Q: The target is allograft inflammatory factor 1: MDHNAQGGKAYGLLKSQQEERLLSINETYLSDPKHAEEEDLSSKLEMFKKKYMEFDLNDQGEIDLMGLKQMLEKLGLAKTHLELKKMMSEVVGDTSKETISYNDFLNMMLGKKNAILKLILMFEGMGKEQEKKDVAPPSRKTFADLP

The starting antibody Fv is: VH: QVQLVQSGAEVKKPGSSVKVSCKASGYTLDDYYTHWVRQAPGQGLEWIGYINTYLDVVEYNQKFKDKATITADESTNTAYMELSSLRSEDTAVYYCARGLIVIDYWGQGTLVTVSS VL: DIQMTQSPSTLSASVGDRVTITCSASSSIYNVHWYQQKPGKAPKLLIYTTSNLQSGVPARFSGSGSGTEFTLTISSLQPDDFATYYCHQQFSYPYTFGQGTKVEVK

Structure prediction before any mutation:
Amino acid sequence: MDHNAQGGKAYGLLKSQQEERLLSINETYLSDPKHAEEEDLSSKLEMFKKKYMEFDLNDQGEIDLMGLKQMLEKLGLAKTHLELKKMMSEVVGDTSKETISYNDFLNMMLGKKNAILKLILMFEGMGKEQEKKDVAPPSRKTFADLP
Amino acid sequence: QVQLVQSGAEVKKPGSSVKVSCKASGYTLDDYYTHWVRQAPGQGLEWIGYINTYLDVVEYNQKFKDKATITADESTNTAYMELSSLRSEDTAVYYCARGLIVIDYWGQGTLVTVSS
Amino acid sequence: DIQMTQSPSTLSASVGDRVTITCSASSSIYNVHWYQQKPGKAPKLLIYTTSNLQSGVPARFSGSGSGTEFTLTISSLQPDDFATYYCHQQFSYPYTFGQGTKVEVK
């Protein structure tokens, strides 16, 4: 019996189930009138899902302190345990909560307040977007939102 | 226009203290870390620490923990570093700099000279 | 503490030369950042996260590496490129710079 194939299949199924939950949450945001005026919401939510899945999610499919630490380390950033906890608290707003759920993450990314974690992730994304956008500068007021 | 403007050069006696200011314009201090870096004459760069006022975090290189005190005033968009118990070895140019993932903009530097 | 050791410490070169500066970390890190400094001036960011060119930096600059070995390359040295170069890590406290590499006129 090939236990590596079964392990790979079980892991792949876990990641698919995690992604399906995030897609389901994205659908609730797309149908929520509160977000009806968000420009390019569908493409933003797809991008945010991809960014959230880049974290090493725990068994419950959420970002814990270790997942946050590992993501920042991949960006070449050392942060103390205390600072990581403060970053998490600023996102979730509840000091007893030890994970960032996808709802917490979306509320941070779509919110008007500039959490430091949001800004770090936007800075990294700006580098990638800059590579994509170097041929198509915005010029029309009616279509300013199109890349 | 992102700009960090530091206070002018200082000449100090051993045992005294100095407070260097760093006024940011073109952005708010809340959105970035403000780092302090020193460069002794003819030497390389040495990281002192940083502050972020949004998270209310200050971190220090252990070497400077008893030498430097980093603060900021959000209302004036100005960061500060105070150096205490100055010795001749503290003679250096001191830079403030901003960053998120990486330090991307620097102040012009403040020369602190410690001599009798 | 992660020590960053640059090689060479001083490099004599002519306009048009390909220049390569190396940076060795005392233990494995994910990324380095590269800075240029001219006399009497503050450092200027060139390359962030090992290989990403900062806005406004000429395409003749490039960076690469992983683990403990990183390089900055200037494909065709220009008069404006005579300066001191520093690598920098923010992976582990304290954050550290290499000792610098001075690129000077041959």

A: All structures and binding effects here are computed, and none has been tested experimentally.

Q: With each chain numbered sequentially, H: and L: marking the antibody's heavy and light chains, and target residues unprefixed, what do H:D31L, H:L55W and L:Y30F do?

A: They make a far poorer predicted binder than the starting baseline. Originally, H:Asp31 rests against Leu119, L:Tyr30 against Glu73 and Lys74, and H:Leu55 in CDR-H2 among Glu83, Met87, Glu90 and Ile116. The variant cannot be placed reliably. Tryptophan may crowd that site, but no replacement is isolated.

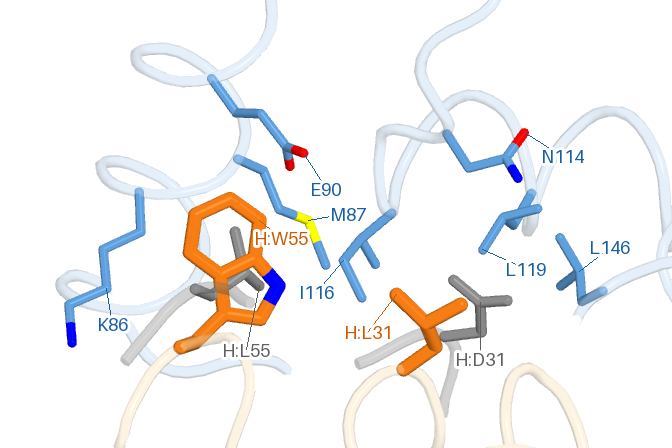
H:L55W and H:D31L are shown with target Met87, Ile116 and Leu119, with old side chains gray, new ones orange and target residues blue. These views use one predicted model apiece and draw its polar contacts as dashes; some don't hold up in repeat predictions, and the text doesn't count them.

Q: What about L:F91Y in CDR-L3?

A: It is predicted to be harmless, with no real gain, so the baseline stays. Tyrosine keeps phenylalanine's contact with Glu73 and adds some packing against Gly76. The hydrogen bond to Gly76 runs between backbones and needs no particular side chain.

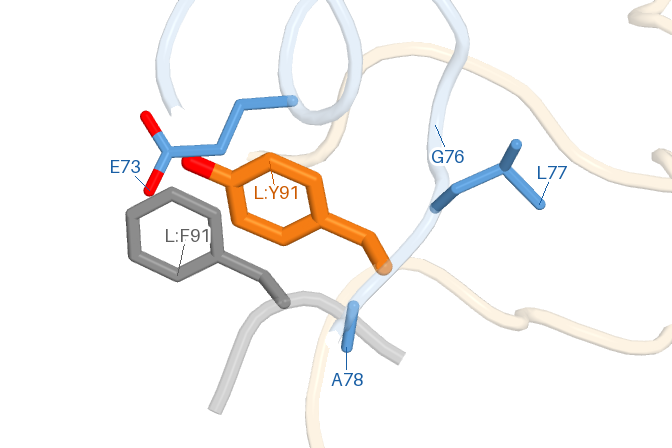
L:F91Y is shown with target Glu73 and Gly76.

Q: How do H:L55N, L:Y30D and L:N31E fare?

A: They are expected to reduce affinity greatly. No dependable binding arrangement emerges. Asparagine removes leucine's hydrophobic surface, while the CDR-L1 replacements put negative charge near Glu73 and alter L:Asn31, which bonded to the Lys74 backbone. Either effect could contribute.

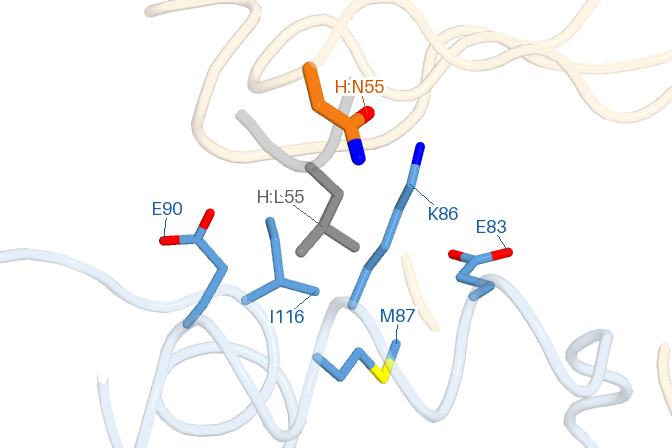
H:L55N is overlaid on the baseline pose beside target Met87 and Ile116.

Q: And H:L55F with L:F91Y and L:Y93H?

A: This combination is predicted to be very harmful. Its position on the target is uncertain. Since L:F91Y alone is neutral, suspicion falls on the bulkier ring replacing H:Leu55 or the loss of L:Tyr93, which lies along Ala78, Lys79 and Thr80 and bonds to the Ala78 backbone.

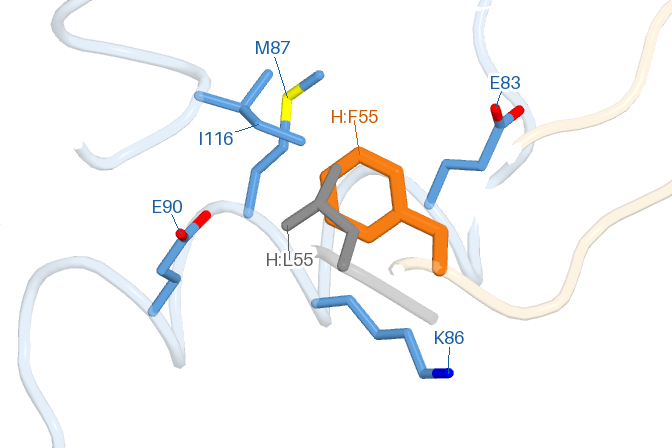
H:L55F is shown with target Glu83, Met87 and Ile116.

Q: What happens with L:N31V alone?

A: The variant is a better predicted binder and becomes the baseline. Asparagine's hydrogen bond to the Lys74 backbone disappears, and valine only grazes Lys74, Leu75 and Gly76. That bond is evidently dispensable, though the contacts do not explain the gain.

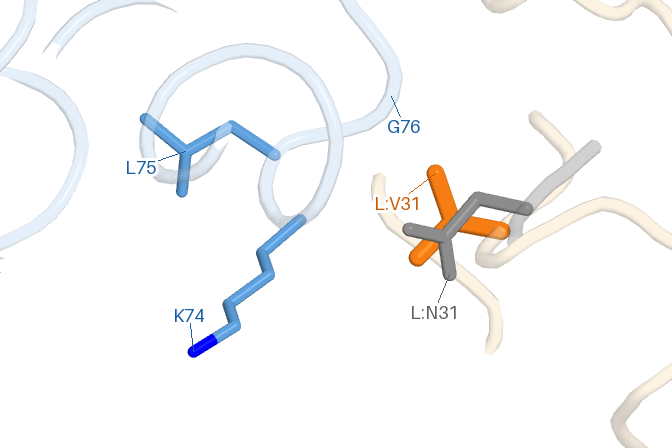
L:N31V is shown with target Lys74, Leu75 and Gly76.

Q: What follows from H:I101V, L:Q90A and L:F91Y?

A: Predicted affinity is essentially unchanged, and none is kept. In CDR-H3, the shorter valine retains Ile120 and Phe123 but no longer reaches Glu124, and elsewhere H:Val57 loses touch with Lys86. L:Ala90 and L:Tyr91 preserve the backbone bonds to Ala78 and Gly76, which probably explains their tolerance.

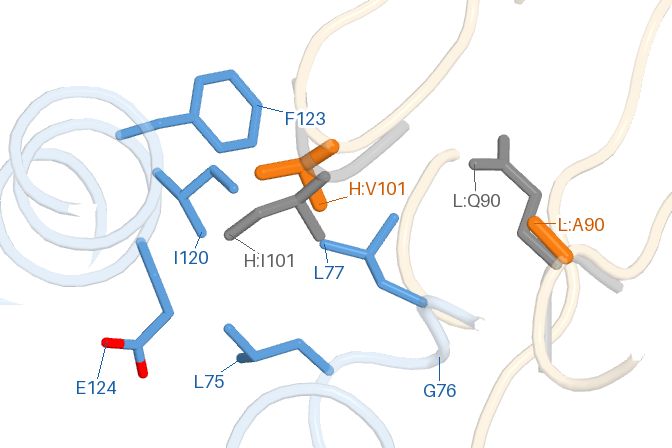
H:I101V and L:Q90A are shown with target Leu77, Ile120 and Phe123.

Q: How about H:V57Y, H:L100P and L:Y93H?

A: A large drop in affinity is expected. H:Tyr57 trades valine's Lys86 contact for a hydrogen bond to Thr80 and packing there and on Leu82. However, H:Pro100 only brushes Leu119 and Ile120, where leucine sat firmly, and L:His93 keeps just its packing against Ala78. Hydrogen bonds from H:Tyr50 to Lys79 and H:Tyr54 to Glu90 also vanish. These losses plausibly outweigh the additions.

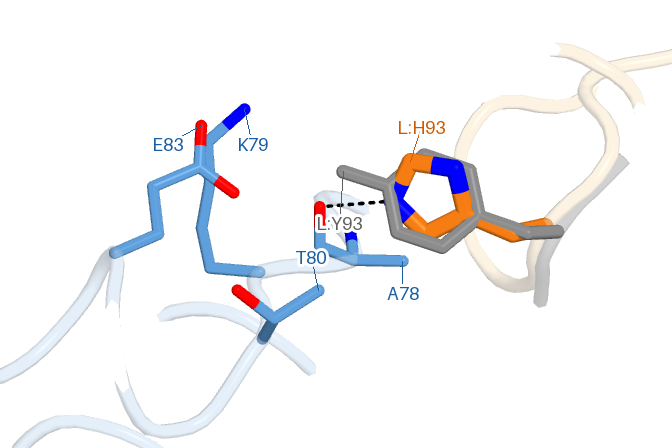
L:Y93H is shown with target Ala78, Lys79 and Thr80.

Q: What do H:Y54S, H:I101V and H:V102P do together?

A: They are expected to enhance affinity, and all three enter the baseline. H:Ser54 keeps tyrosine's hydrogen bond to Glu90, with packing shifted from Glu90 and Lys113 to Ile116. H:Val101 exchanges Ile120 and Glu124 for Leu77 while holding Phe123, which H:Pro102 touches as valine did. H:Asp31 gains a hydrogen bond to Asn114. Smaller side chains and a stiffer CDR-H3 may seat the heavy chain better, but the credit cannot be divided.

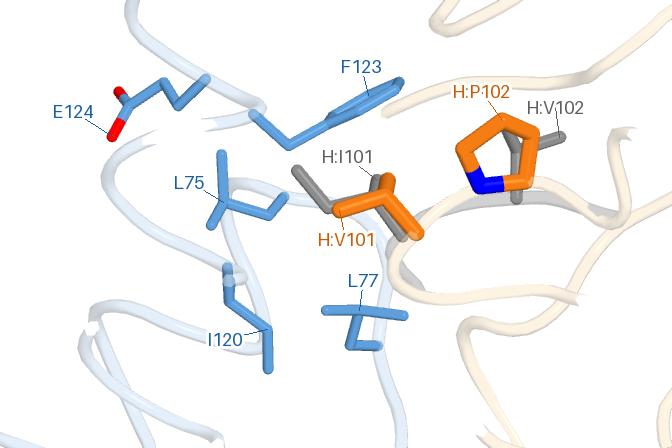
H:I101V and H:V102P are shown with target Leu77, Ile120 and Phe123.

Q: What is the effect of H:Y33R, H:L55N and H:V101Y?

A: The result is a much poorer predicted binder. The model finds no trustworthy fit. Arginine could in principle pair with Glu83, but it replaces a ring that both bonds to Glu83 and covers Ile116. Tyrosine may be too large for valine's place between Leu77 and Phe123, and H:Leu55 is lost too.

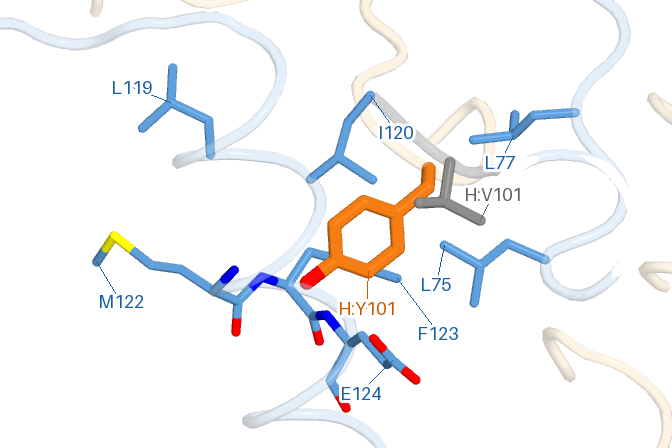
H:V101Y is overlaid on the baseline pose beside target Leu77 and Phe123.

Q: And H:L55F, H:L100P and L:L53R?

A: These are predicted to be strongly harmful. The docking is too uncertain to read new contacts. L:Leu53 bonds to Gln130 through its backbone, which arginine could also do, so the likelier problem is replacing the heavy-chain leucines that cover Met87, Ile116, Leu119 and Ile120.

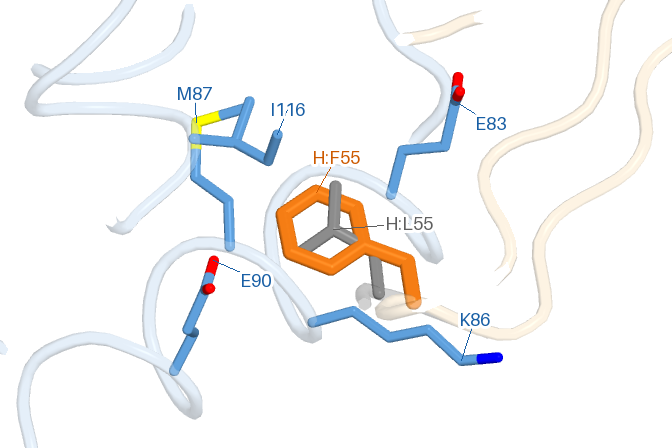
H:L55F is shown with target Lys86, Met87 and Ile116.

Q: Where do H:D31H, H:L55I and L:Y48N lead?

A: They are expected to reduce affinity. H:His31 still touches Asn114 and Leu119 but lacks aspartate's hydrogen bond. H:Ile55, branching closer to the backbone, keeps most of leucine's partners but misses Ile116. In the framework, L:Asn48 gives up tyrosine's contact with Phe123. Each replacement loses something, so any could be responsible.

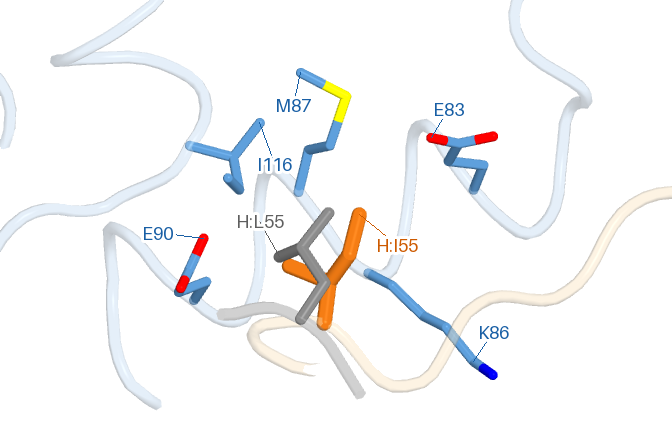
H:L55I is shown with target Met87, Glu90 and Ile116.

Q: What does H:L55N do by itself?

A: On its own, it yields a far poorer predicted binder. The complex no longer settles into a reliable arrangement. Leucine spans Met87, Ile116 and neighboring Glu83, Lys86 and Glu90, and a similarly sized polar amide apparently cannot supply that nonpolar packing. This could suffice to explain the earlier variants containing H:L55N.

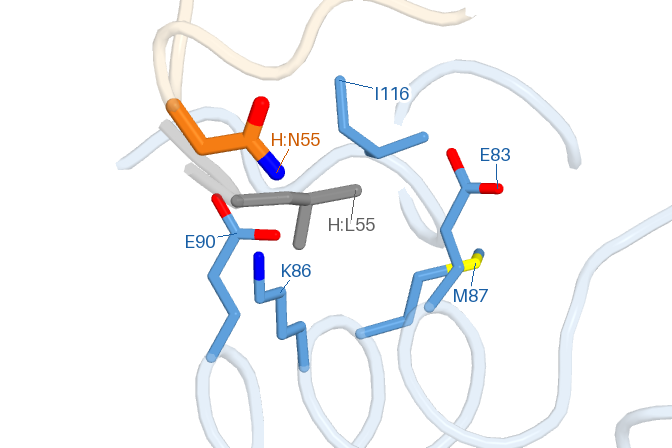
H:L55N is shown with target Glu83, Met87 and Ile116.

Q: How do H:V57L, L:Y48R and L:S51L compare?

A: Expected affinity falls sharply. H:Leu57 still meets Glu83, L:Arg48 still meets Phe123, and L:Leu51 loses serine's faint touch on Glu131. Elsewhere, packing of H:Asp31 on Asn114 and H:Ser54 on Ile116 disappears, while hydrogen bonds form to Lys86 and Glu83. Arginine may suit Phe123 less than tyrosine does, but these shifts hardly explain so large a decline.

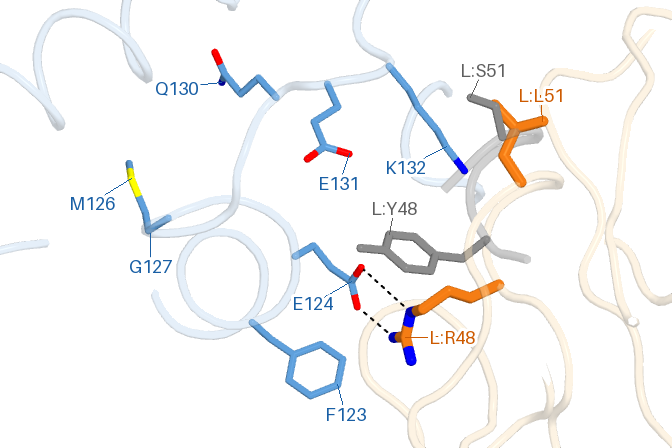
L:Y48R and L:S51L are shown with target Phe123 and Glu131.

Q: What about L:Y30N, L:N52Y and L:Y95F?

A: Together they are predicted to be helpful and join the baseline. Where asparagine only skimmed the target, L:Tyr52 in CDR-L2 lies along Gly127, Gln130 and Glu131 and hydrogen-bonds to Glu131. L:Asn30 swaps ring packing on Glu73 and Lys74 for a bond to the Glu73 backbone. L:Phe95 rests against Ala78 instead of bonding to it, and H:Tyr50 loses its Lys79 bond. The extended reach of L:Tyr52 is a plausible source of the gain, though it is not isolated.

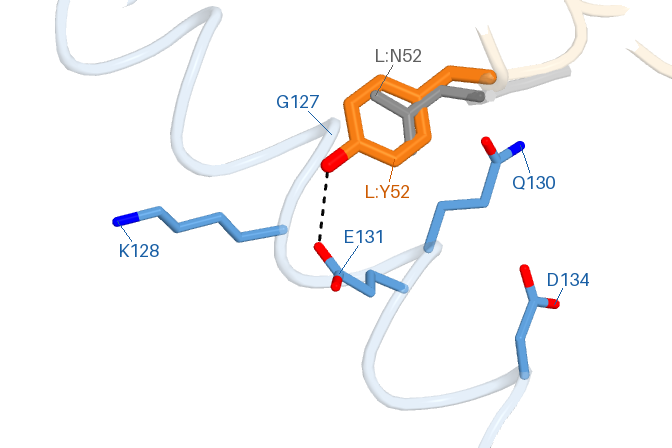
L:N52Y is shown with target Gly127, Gln130 and Glu131.

Q: What comes of H:L55K, H:P102K and L:Y48A?

A: They make a much poorer predicted binder. The lysines form salt bridges, H:Lys55 with Glu90 and H:Lys102 with Glu124. However, H:Lys55 abandons Glu83, Lys86 and Met87, neither H:Lys102 nor L:Ala48 retains Phe123, and H:Tyr33 lets go of Glu83. The charge pairs apparently cannot repay the lost packing.

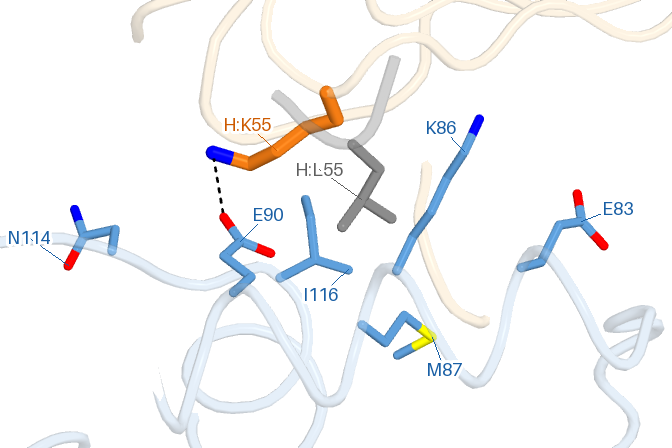
H:L55K is shown with target Met87, Glu90 and Ile116.

Q: And H:L100R alone?

A: It is predicted to be severely harmful. No credible placement remains. Leucine lies against Leu119 and Ile120, a hydrophobic patch that probably accommodates a long, charged side chain badly. The proline variants also fit a need for full nonpolar coverage here.

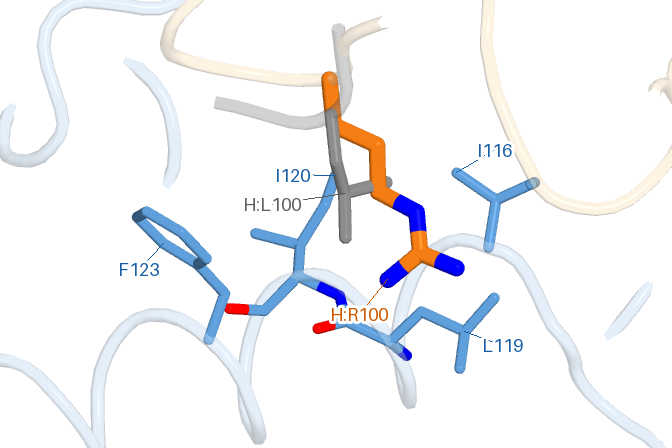
H:L100R is overlaid on the baseline pose beside target Leu119 and Ile120.

Q: Which design is best overall?

A: The one carrying H:Y54S, H:I101V, H:V102P, L:Y30N, L:N31V, L:N52Y and L:Y95F is a far better predicted binder than the start, with a confidently modeled interface.

Its sequence is: VH: QVQLVQSGAEVKKPGSSVKVSCKASGYTLDDYYTHWVRQAPGQGLEWIGYINTSLDVVEYNQKFKDKATITADESTNTAYMELSSLRSEDTAVYYCARGLVPIDYWGQGTLVTVSS VL: DIQMTQSPSTLSASVGDRVTITCSASSSINVVHWYQQKPGKAPKLLIYTTSYLQSGVPARFSGSGSGTEFTLTISSLQPDDFATYYCHQQFSYPFTFGQGTKVEVK

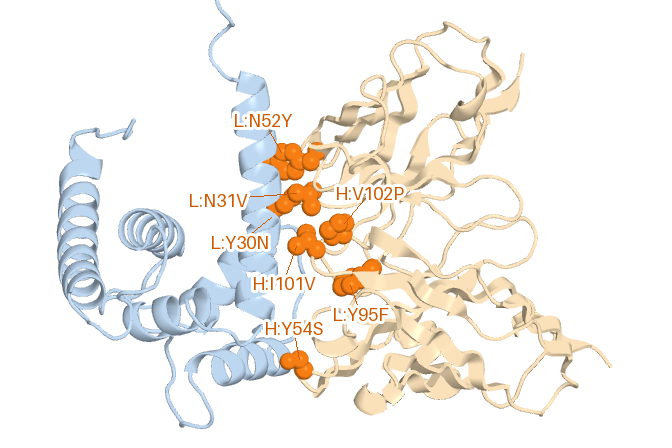
The final complex shows the target in pale blue, the binder in pale orange and side chains that differ from the start as orange spheres.

Q: What does this target want from a binder?

A: The predictions most clearly favor leucine at H:55, against Met87 and Ile116, and at H:100, against Leu119 and Ile120. Around Phe123, they favor compact nonpolar residues at H:101 and H:102 and tyrosine at L:48, though that evidence comes from combined replacements.

With the same caveat, they favor H:Tyr33 bonding to Glu83, H:Asp31 to Asn114, H:Ser54 to Glu90, L:Tyr93 along Ala78 to Thr80, and L:Tyr52 reaching Glu131. Valine is preferred to asparagine at L:31, while L:90 and L:91 bond through their backbones and tolerate the replacements tried.

The modeled results argue against polar or charged replacements for the two key leucines, probably against large rings at H:55, and against giving up hydrophobic packing to gain salt bridges.